# Reshaping a nanobody against ribosomal protein bS20

The target is small ribosomal subunit protein bS20 from the Patescibacteria group.

Target sequence: MPNTKSAKKALRQAQRRRVVNIRKKRALASTLKNFEKALEAKNKAEALRLFPLVQKELDKSAKTHIITKNTASRKKSRLAARLKKLSA

Starting nanobody, numbered sequentially along the chain: QVQLQESGGGLVQPGGSLRLSCAASGSSLRILYMGWYRQVPGKERELVATITDDGSTIFADSARGRFTISRGNAKNTVYLQMNNLKPEDTAVYYCWSLYSSGDFKNTWGQGTQVTVSS

Folding the sequences together gives this model.
């Protein structure tokens, strides 16, 4: 029965995607938390060290549909503005 | 869009000096930060130094005291003067910019290799 073999493959792929998605959500959350901590501490060097990593994680999350492209764009803009204010 | 072009990398002996340049081009430029990050294979890019539109500078601990950063008169060019270079400074150096073009955006240059070896 071709449906049974296709169903088993689809289940394995879904489970793998779920594990990857959880890992990606945790990576984004951890990176954002570290950047937020640097902003709260007014640690410019640490915030600047982390900023490209945060931007990369937001872009990756949008590409893999963890968040929407519009959500990622909004977050990137807001984080850049906060970084700019910290340097003023 | 802003495009960044690095230059000035090369091979130098320990204790030597190099000066990196990065020129920004594109329409409607309002550059807020320009700076340098570096990357050793297998590791994330790490901050070296940045300079803001008001002239403030920010250095990583590994660069402080040995490197200086400055901007050209038109503020579209950034320079990194690297003195007393050590083998651990060997990396690809990337120019980075945070700029405004309606929204805040950032971009990277293509990178320039710096190799410190005897």

All structures and binding effects here are predicted by computation, not measured.

## CDR1 and CDR3

Does changing the binder's tyrosine 33 to phenylalanine undermine what the starting design does well?

Prediction: No, it builds on it and becomes the running best. Tyr33 hydrogen-bonds to the target's Ser87 and Leu83 backbone. Phe33 gives up those bonds, keeps touching Leu48, Lys84 and Ser87, and settles against Leu83, suggesting that nonpolar contact matters more here. The binder's Asn106 also gains a hydrogen bond to the target's Gln55.

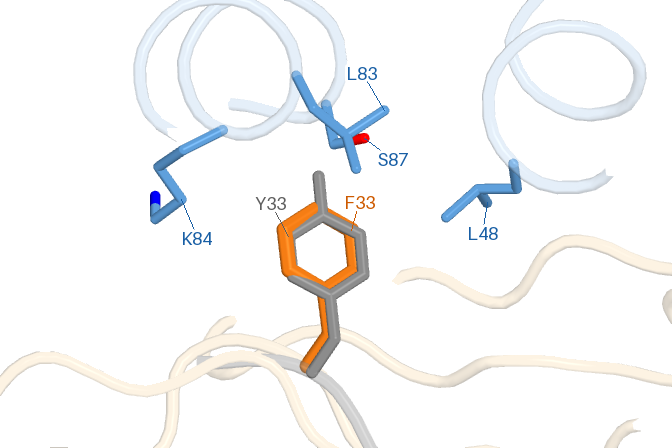
Tyrosine 33 to phenylalanine, old side chain gray and new orange, with target Leu48, Leu83, Lys84 and Ser87 in blue. Here and below, any dashes link polar atoms that lie close in one sampled model; the text goes by what most predictions agree on, which may be fewer bonds.

Does changing phenylalanine 104 to leucine in CDR3 weaken binding?

Prediction: Yes, it does. Phe104 lies over the target's Ala80 and Ala81, whereas Leu104 moves to Lys76 and hydrogen-bonds to it through its own backbone. Those small alanines probably leave a surface better covered by a flat ring.

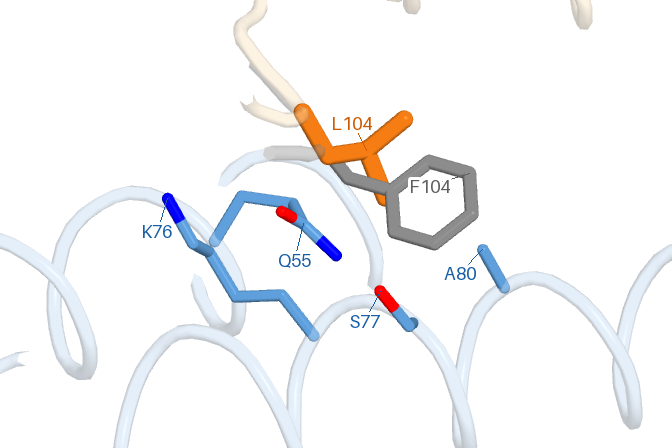
Phenylalanine 104 to leucine, the old binder overlaid on the new pose, with target Gln55, Lys76, Ser77 and Ala80.

## Around the target's Lys84 and Ser87

True or false: changing leucine 32 to tyrosine and aspartate 54 to asparagine would favor binding.

Prediction: True, and both are carried forward. Tyr32 in CDR1 keeps Leu32's contact with the target's Lys84, while Asn54 in CDR2 grazes Ser87, where Asp54 had no steady partner. The binder's Trp96 reaches the target's Leu83, though its Asp53 loses a salt bridge to Lys84. Neither replacement can claim the gain alone.

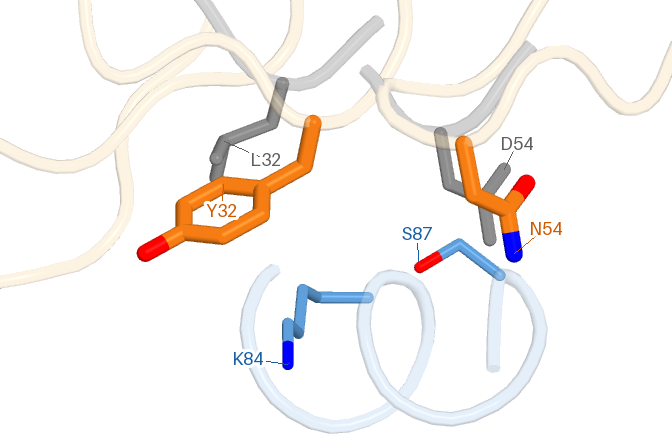
Leucine 32 to tyrosine and aspartate 54 to asparagine, with target Lys84 and Ser87.

Does changing threonine 52 to tyrosine in CDR2 leave binding intact?

Prediction: No, it impairs binding. Thr52 touches the target's Ser87, and Tyr52 extends to Lys44 and Leu48 as well. However, the binder's Trp96 loses the target's Leu83, so the ring's bulk may disturb the neighboring fit.

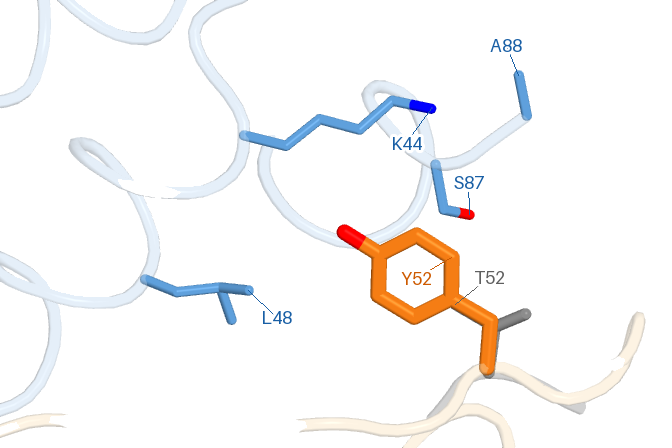
Threonine 52 to tyrosine, with target Lys44, Leu48, Ser87 and Ala88.

## Facing the target's Leu48, Phe51 and Leu83

Would a mutant with asparagine 54 to histidine and tryptophan 96 to leucine bind more weakly than the running best, or more strongly?

Prediction: Much more weakly, most likely. Trp96 in CDR3 spans the target's Leu48, Phe51 and Leu83, but Leu96 reaches only Phe51. His54 loses the faint contact with Ser87. Reduced hydrophobic coverage is a plausible cause, though the replacements are not tested separately.

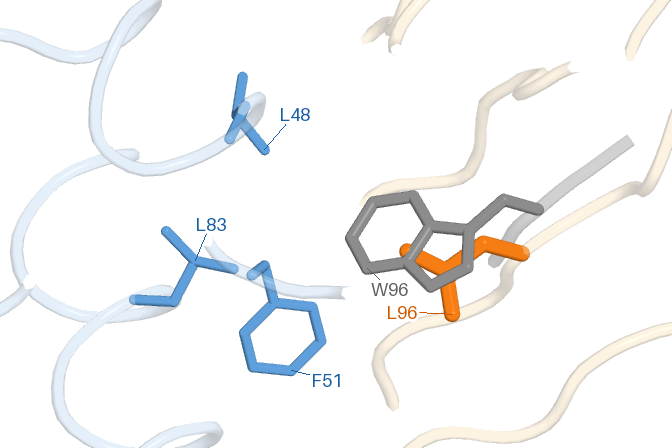
Tryptophan 96 to leucine, with target Leu48, Phe51 and Leu83.

With phenylalanine 33 to alanine, does the binder hold the target more tightly or more loosely?

Prediction: Far more loosely. Phe33 meets the target's Leu48, Leu83 and Ser87, while Ala33 retains only Leu48 and the binder adopts a different pose. The ring appears to anchor the arrangement.

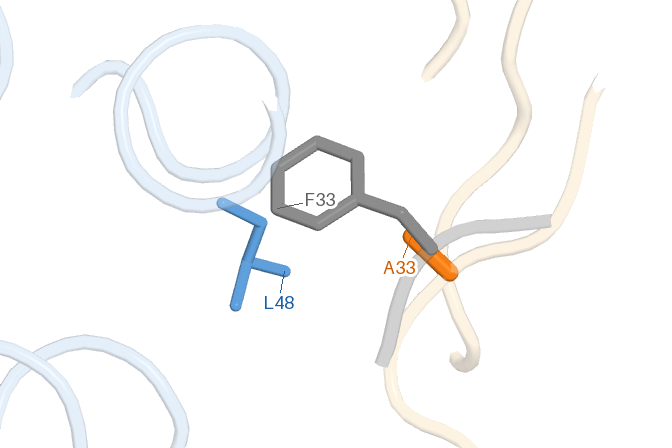
Phenylalanine 33 to alanine, the old binder overlaid on the new pose, with target Leu48.

Does changing phenylalanine 33 to isoleucine and tryptophan 96 to tyrosine undermine the running best?

Prediction: Yes, severely. Both positions lose the target's Leu48. Ile33 only brushes Lys84 and Ser87, and Tyr96 only brushes Phe51, Gln55 and Leu83. This pair keeps the general chemistry but seems to lack the necessary size and shape.

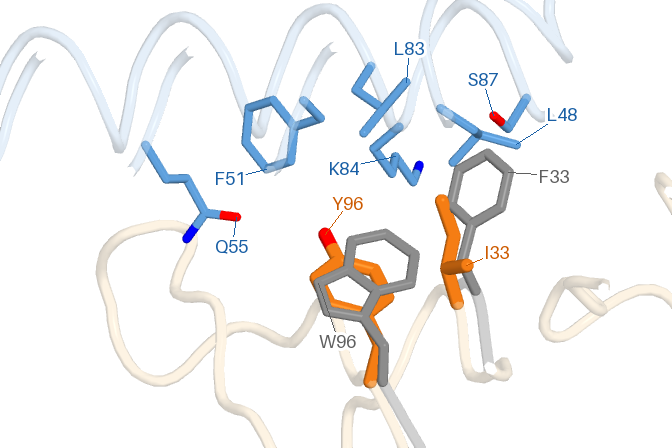
Phenylalanine 33 to isoleucine and tryptophan 96 to tyrosine, with target Leu48, Phe51, Gln55, Leu83, Lys84 and Ser87.

Does changing leucine 98 to histidine in CDR3 weaken binding?

Prediction: Yes, greatly. Leu98 rests against the target's Ala80, Leu83 and Lys84, whereas His98 touches Phe51 instead. The pose shifts, breaking the salt bridge between the binder's Glu44 and the target's Lys56. A polar ring probably suits this greasy spot poorly.

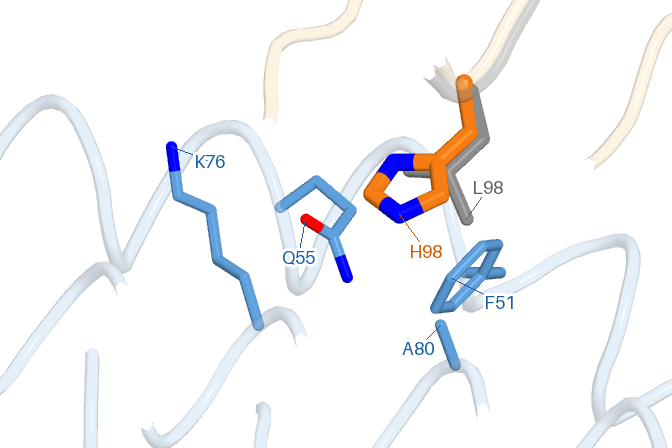
Leucine 98 to histidine, the old binder overlaid on the new pose, with target Phe51, Gln55, Lys76 and Ala80.

## CDR2 and CDR3

True or false: combining threonine 52 to tyrosine, isoleucine 58 to phenylalanine, aspartate 103 to histidine and phenylalanine 104 to leucine would favor binding.

Prediction: False; it would disfavor binding. Tyr52 adds the target's Lys44, but Phe58 keeps only Ala45, where Ile58 also reached Lys44 and Leu48. His103 loses a light touch on Ser77, and Leu104 retains the ring's contacts. Tyr52 and Leu104 have each fared worse alone, so the other replacements need not be responsible.

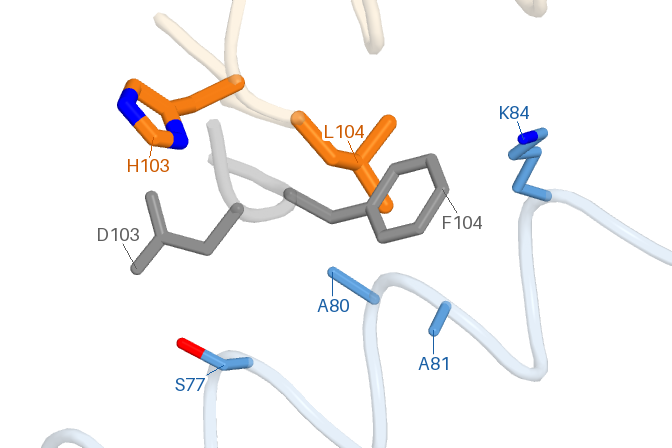
Phenylalanine 104 to leucine and aspartate 103 to histidine, with target Ser77, Ala80, Ala81 and Lys84.

Does combining aspartate 53 to tyrosine, phenylalanine 104 to tyrosine, lysine 105 to phenylalanine and asparagine 106 to serine leave binding intact?

Prediction: Yes, and it improves it, making this mutant the running best. Previously without steady partners, position 53 now lies against the target's Ser87 and Ala88, and position 105 skims Ala80. Tyr104 still covers Ala80, Ala81 and Lys84, while Ser106 touches Phe51 more lightly than Asn106 did. The binder's Asp103 gains a hydrogen bond to the target's Ser77. Broader aromatic coverage may help, but this mutant cannot apportion credit.

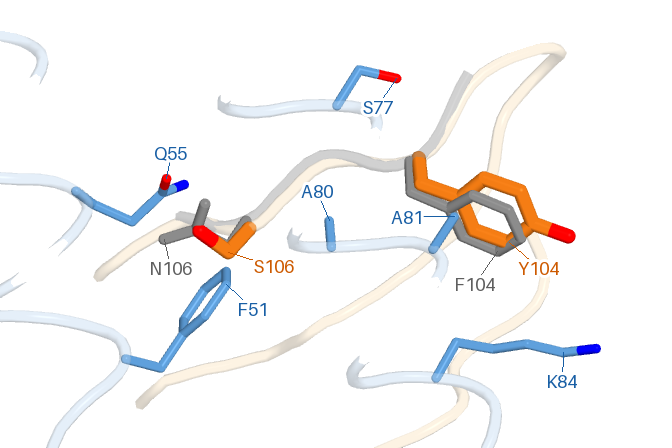
Phenylalanine 104 to tyrosine and asparagine 106 to serine, with target Phe51, Gln55, Ser77, Ala80, Ala81 and Lys84.

Would changing threonine 50 to glycine in CDR2 make binding weaker or stronger?

Prediction: Much weaker, most likely. Thr50 leans on the target's Leu48, and glycine has no side chain to do so. The binder's Phe33 also loses the target's Leu83, Leu86 and Ser87, suggesting that threonine supports the surrounding core. New hydrogen bonds elsewhere do not compensate.

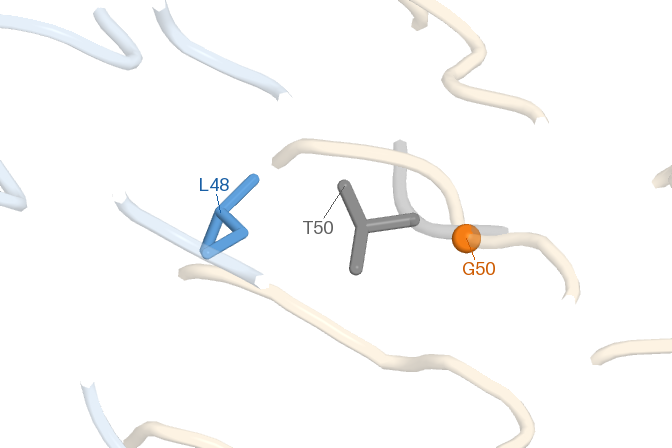
Threonine 50 to glycine, with target Leu48.

## The edges of the interface

With aspartate 103 to arginine, is the target held more tightly or more loosely?

Prediction: Neither; it is held about as well, and Asp103 stays. Aspartate hydrogen-bonds to the target's Ser77, while arginine bonds to Ser73. Serine can partner either side chain, which may explain the indifference to charge.

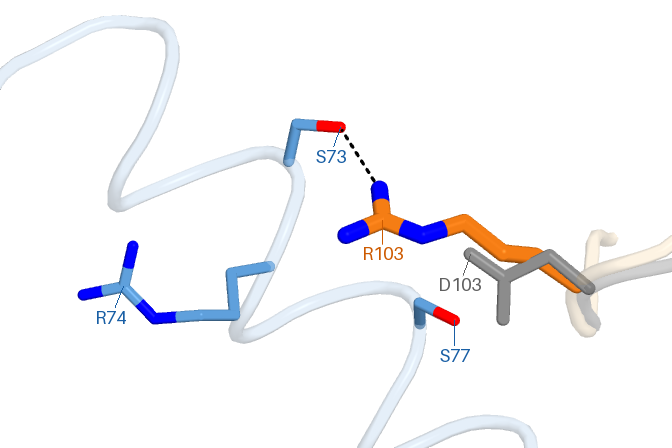
Aspartate 103 to arginine, with target Ser73, Arg74 and Ser77.

Does changing tyrosine 32 to leucine and serine 106 to glutamate undermine the running best?

Prediction: Yes, badly. Glu106 turns a passing contact with the target's Gln55 into a hydrogen bond, but Leu32 loses Lys84. The binder's Phe33, Tyr53 and Trp96 also lose the target's Leu86, Ser87 and Leu83, respectively. Either replacement could be behind this loosening.

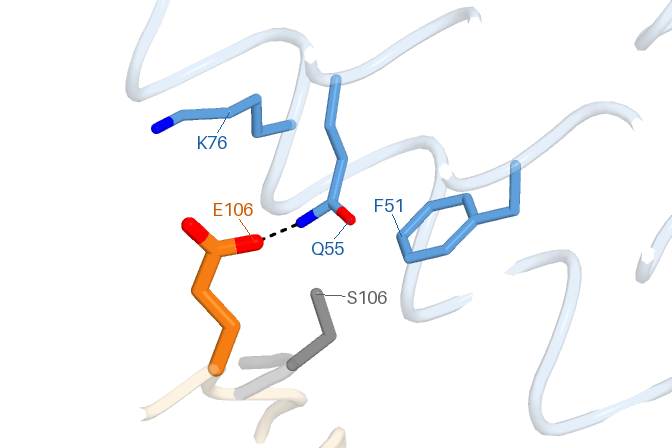
Serine 106 to glutamate, with target Phe51, Gln55 and Lys76.

Does changing asparagine 54 to lysine weaken binding?

Prediction: No, binding looks unaffected, and Asn54 is kept. Asparagine grazes the target's Ser87 and Ala88, while lysine rests on Ala88. This position at the target's tip probably has room for either.

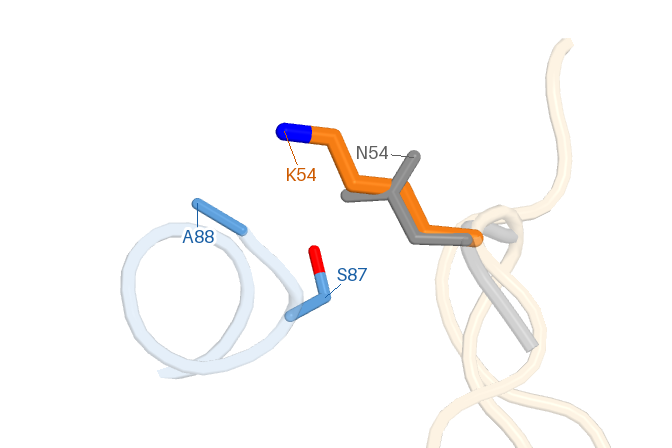
Asparagine 54 to lysine, with target Ser87 and Ala88.

True or false: reverting tyrosine 53 to aspartate would favor binding.

Prediction: False; it would disfavor binding. Tyr53 covers the target's Ser87 and Ala88, whereas Asp53 finds no steady partner, not even its original one, Lys84. This isolates Tyr53 as a contributor, probably through the surface its ring buries.

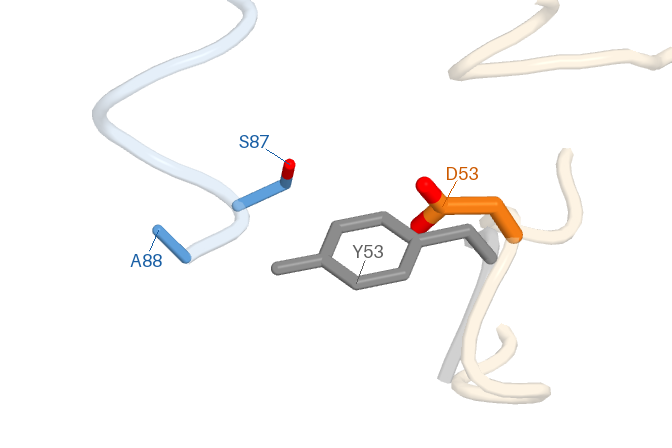
Tyrosine 53 to aspartate, with target Ser87 and Ala88.

Does pairing asparagine 54 to lysine with aspartate 103 to arginine leave binding intact?

Prediction: Yes, essentially untouched, so the running best stands. Lys54 brushes the target's Ala88, and Arg103 trades the Ser77 hydrogen bond for glancing contacts with Ser73, Arg74 and Ser77. The binder's Tyr104 backbone bonds to Ser77 instead. Both positions seem peripheral enough to tolerate positive charge.

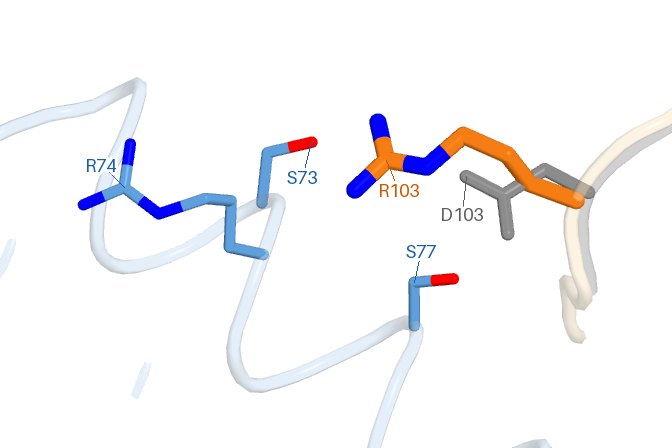
Aspartate 103 to arginine, with target Ser73, Arg74 and Ser77.

## Across the binding loops

Would combining tyrosine 32 to leucine, phenylalanine 33 to tyrosine, tyrosine 104 to phenylalanine and phenylalanine 105 to lysine make binding weaker or stronger?

Prediction: Much weaker, most likely. Leu32 and Phe104 keep their predecessors' contacts, while Lys105 leaves the target's Ala80. Tyr33 hydrogen-bonds to the backbone of the target's Leu83 and Ser87 but loses Leu86. The binder's Tyr53, Trp96 and Leu98 also shed contacts. The added bonds apparently cannot offset poorer packing, though no single reversion can be blamed.

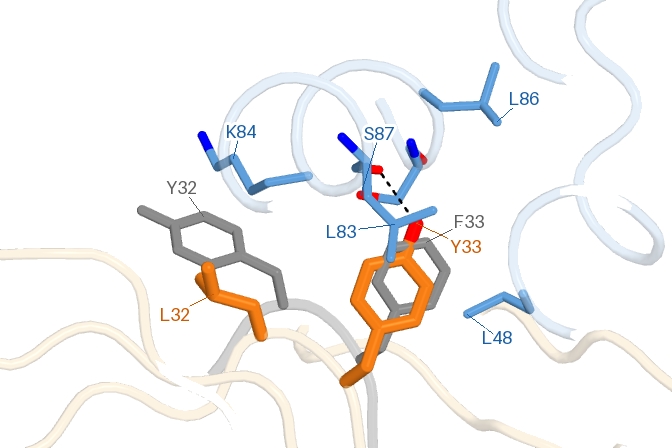
Phenylalanine 33 to tyrosine and tyrosine 32 to leucine, with target Leu48, Leu83, Lys84, Leu86 and Ser87.

With tyrosine 32 to serine, isoleucine 58 to glutamine, leucine 98 to isoleucine and serine 106 to aspartate, is the target held more tightly or more loosely?

Prediction: Far more loosely, and the complex cannot be modelled with confidence. In the running best, Tyr32 touches the target's Lys84, Ile58 touches Leu48 and Leu98 touches Leu83, while Ser106 skims Gln55. Disturbing several packing positions is a plausible cause, but there are no reliable new contacts to check.

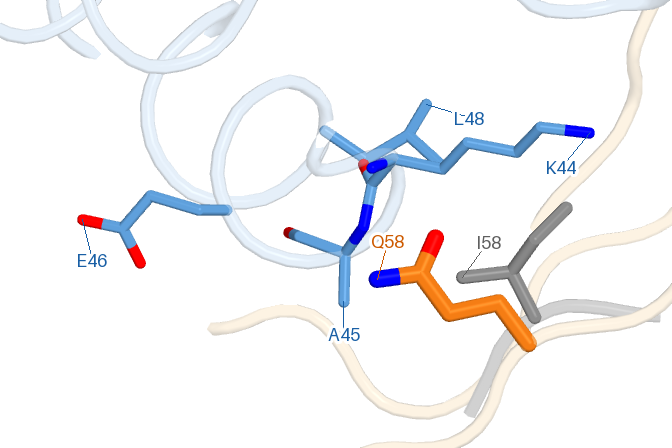
Isoleucine 58 to glutamine, the mutant overlaid on the earlier pose, with target Lys44, Ala45, Glu46 and Leu48.

## The interface as a whole

The best design carries Tyr32, Phe33, Tyr53, Asn54, Tyr104, Phe105 and Ser106. It is predicted to bind far better than the starting nanobody, with a confidently modelled interface.

Final sequence: QVQLQESGGGLVQPGGSLRLSCAASGSSLRIYFMGWYRQVPGKERELVATITYNGSTIFADSARGRFTISRGNAKNTVYLQMNNLKPEDTAVYYCWSLYSSGDYFSTWGQGTQVTVSS

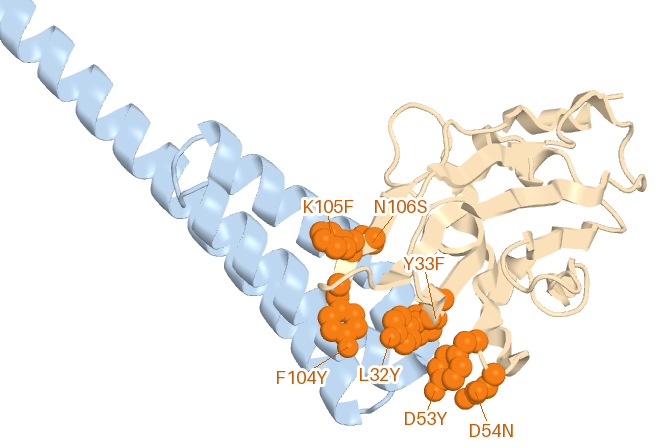
The final complex, target pale blue and binder pale orange, with side chains that differ from the start as orange spheres.

The predictions favor close hydrophobic coverage of the target's Leu48, Phe51 and Leu83. On the binder, that means phenylalanine at 33, a small supporting threonine at 50 and nonpolar leucine at 98. Trp96 and Ile58 also look worth keeping, though they are only changed alongside other positions. The framework's Tyr37, Glu44, Leu47 and Trp108 add contacts but go untested.

Around that core, the predictions favor rings: tyrosine at 53 over the target's Ser87 and Ala88, an aromatic at 104 over Ala80 and Ala81 and, less certainly, tyrosine at 32 beside Lys84. Binder position 54 accepts asparagine or lysine, and 103 accepts aspartate or arginine.

They argue against shrinking the core side chains, making position 98 polar, placing a bulky ring at 52, or trading snug packing for extra hydrogen bonds.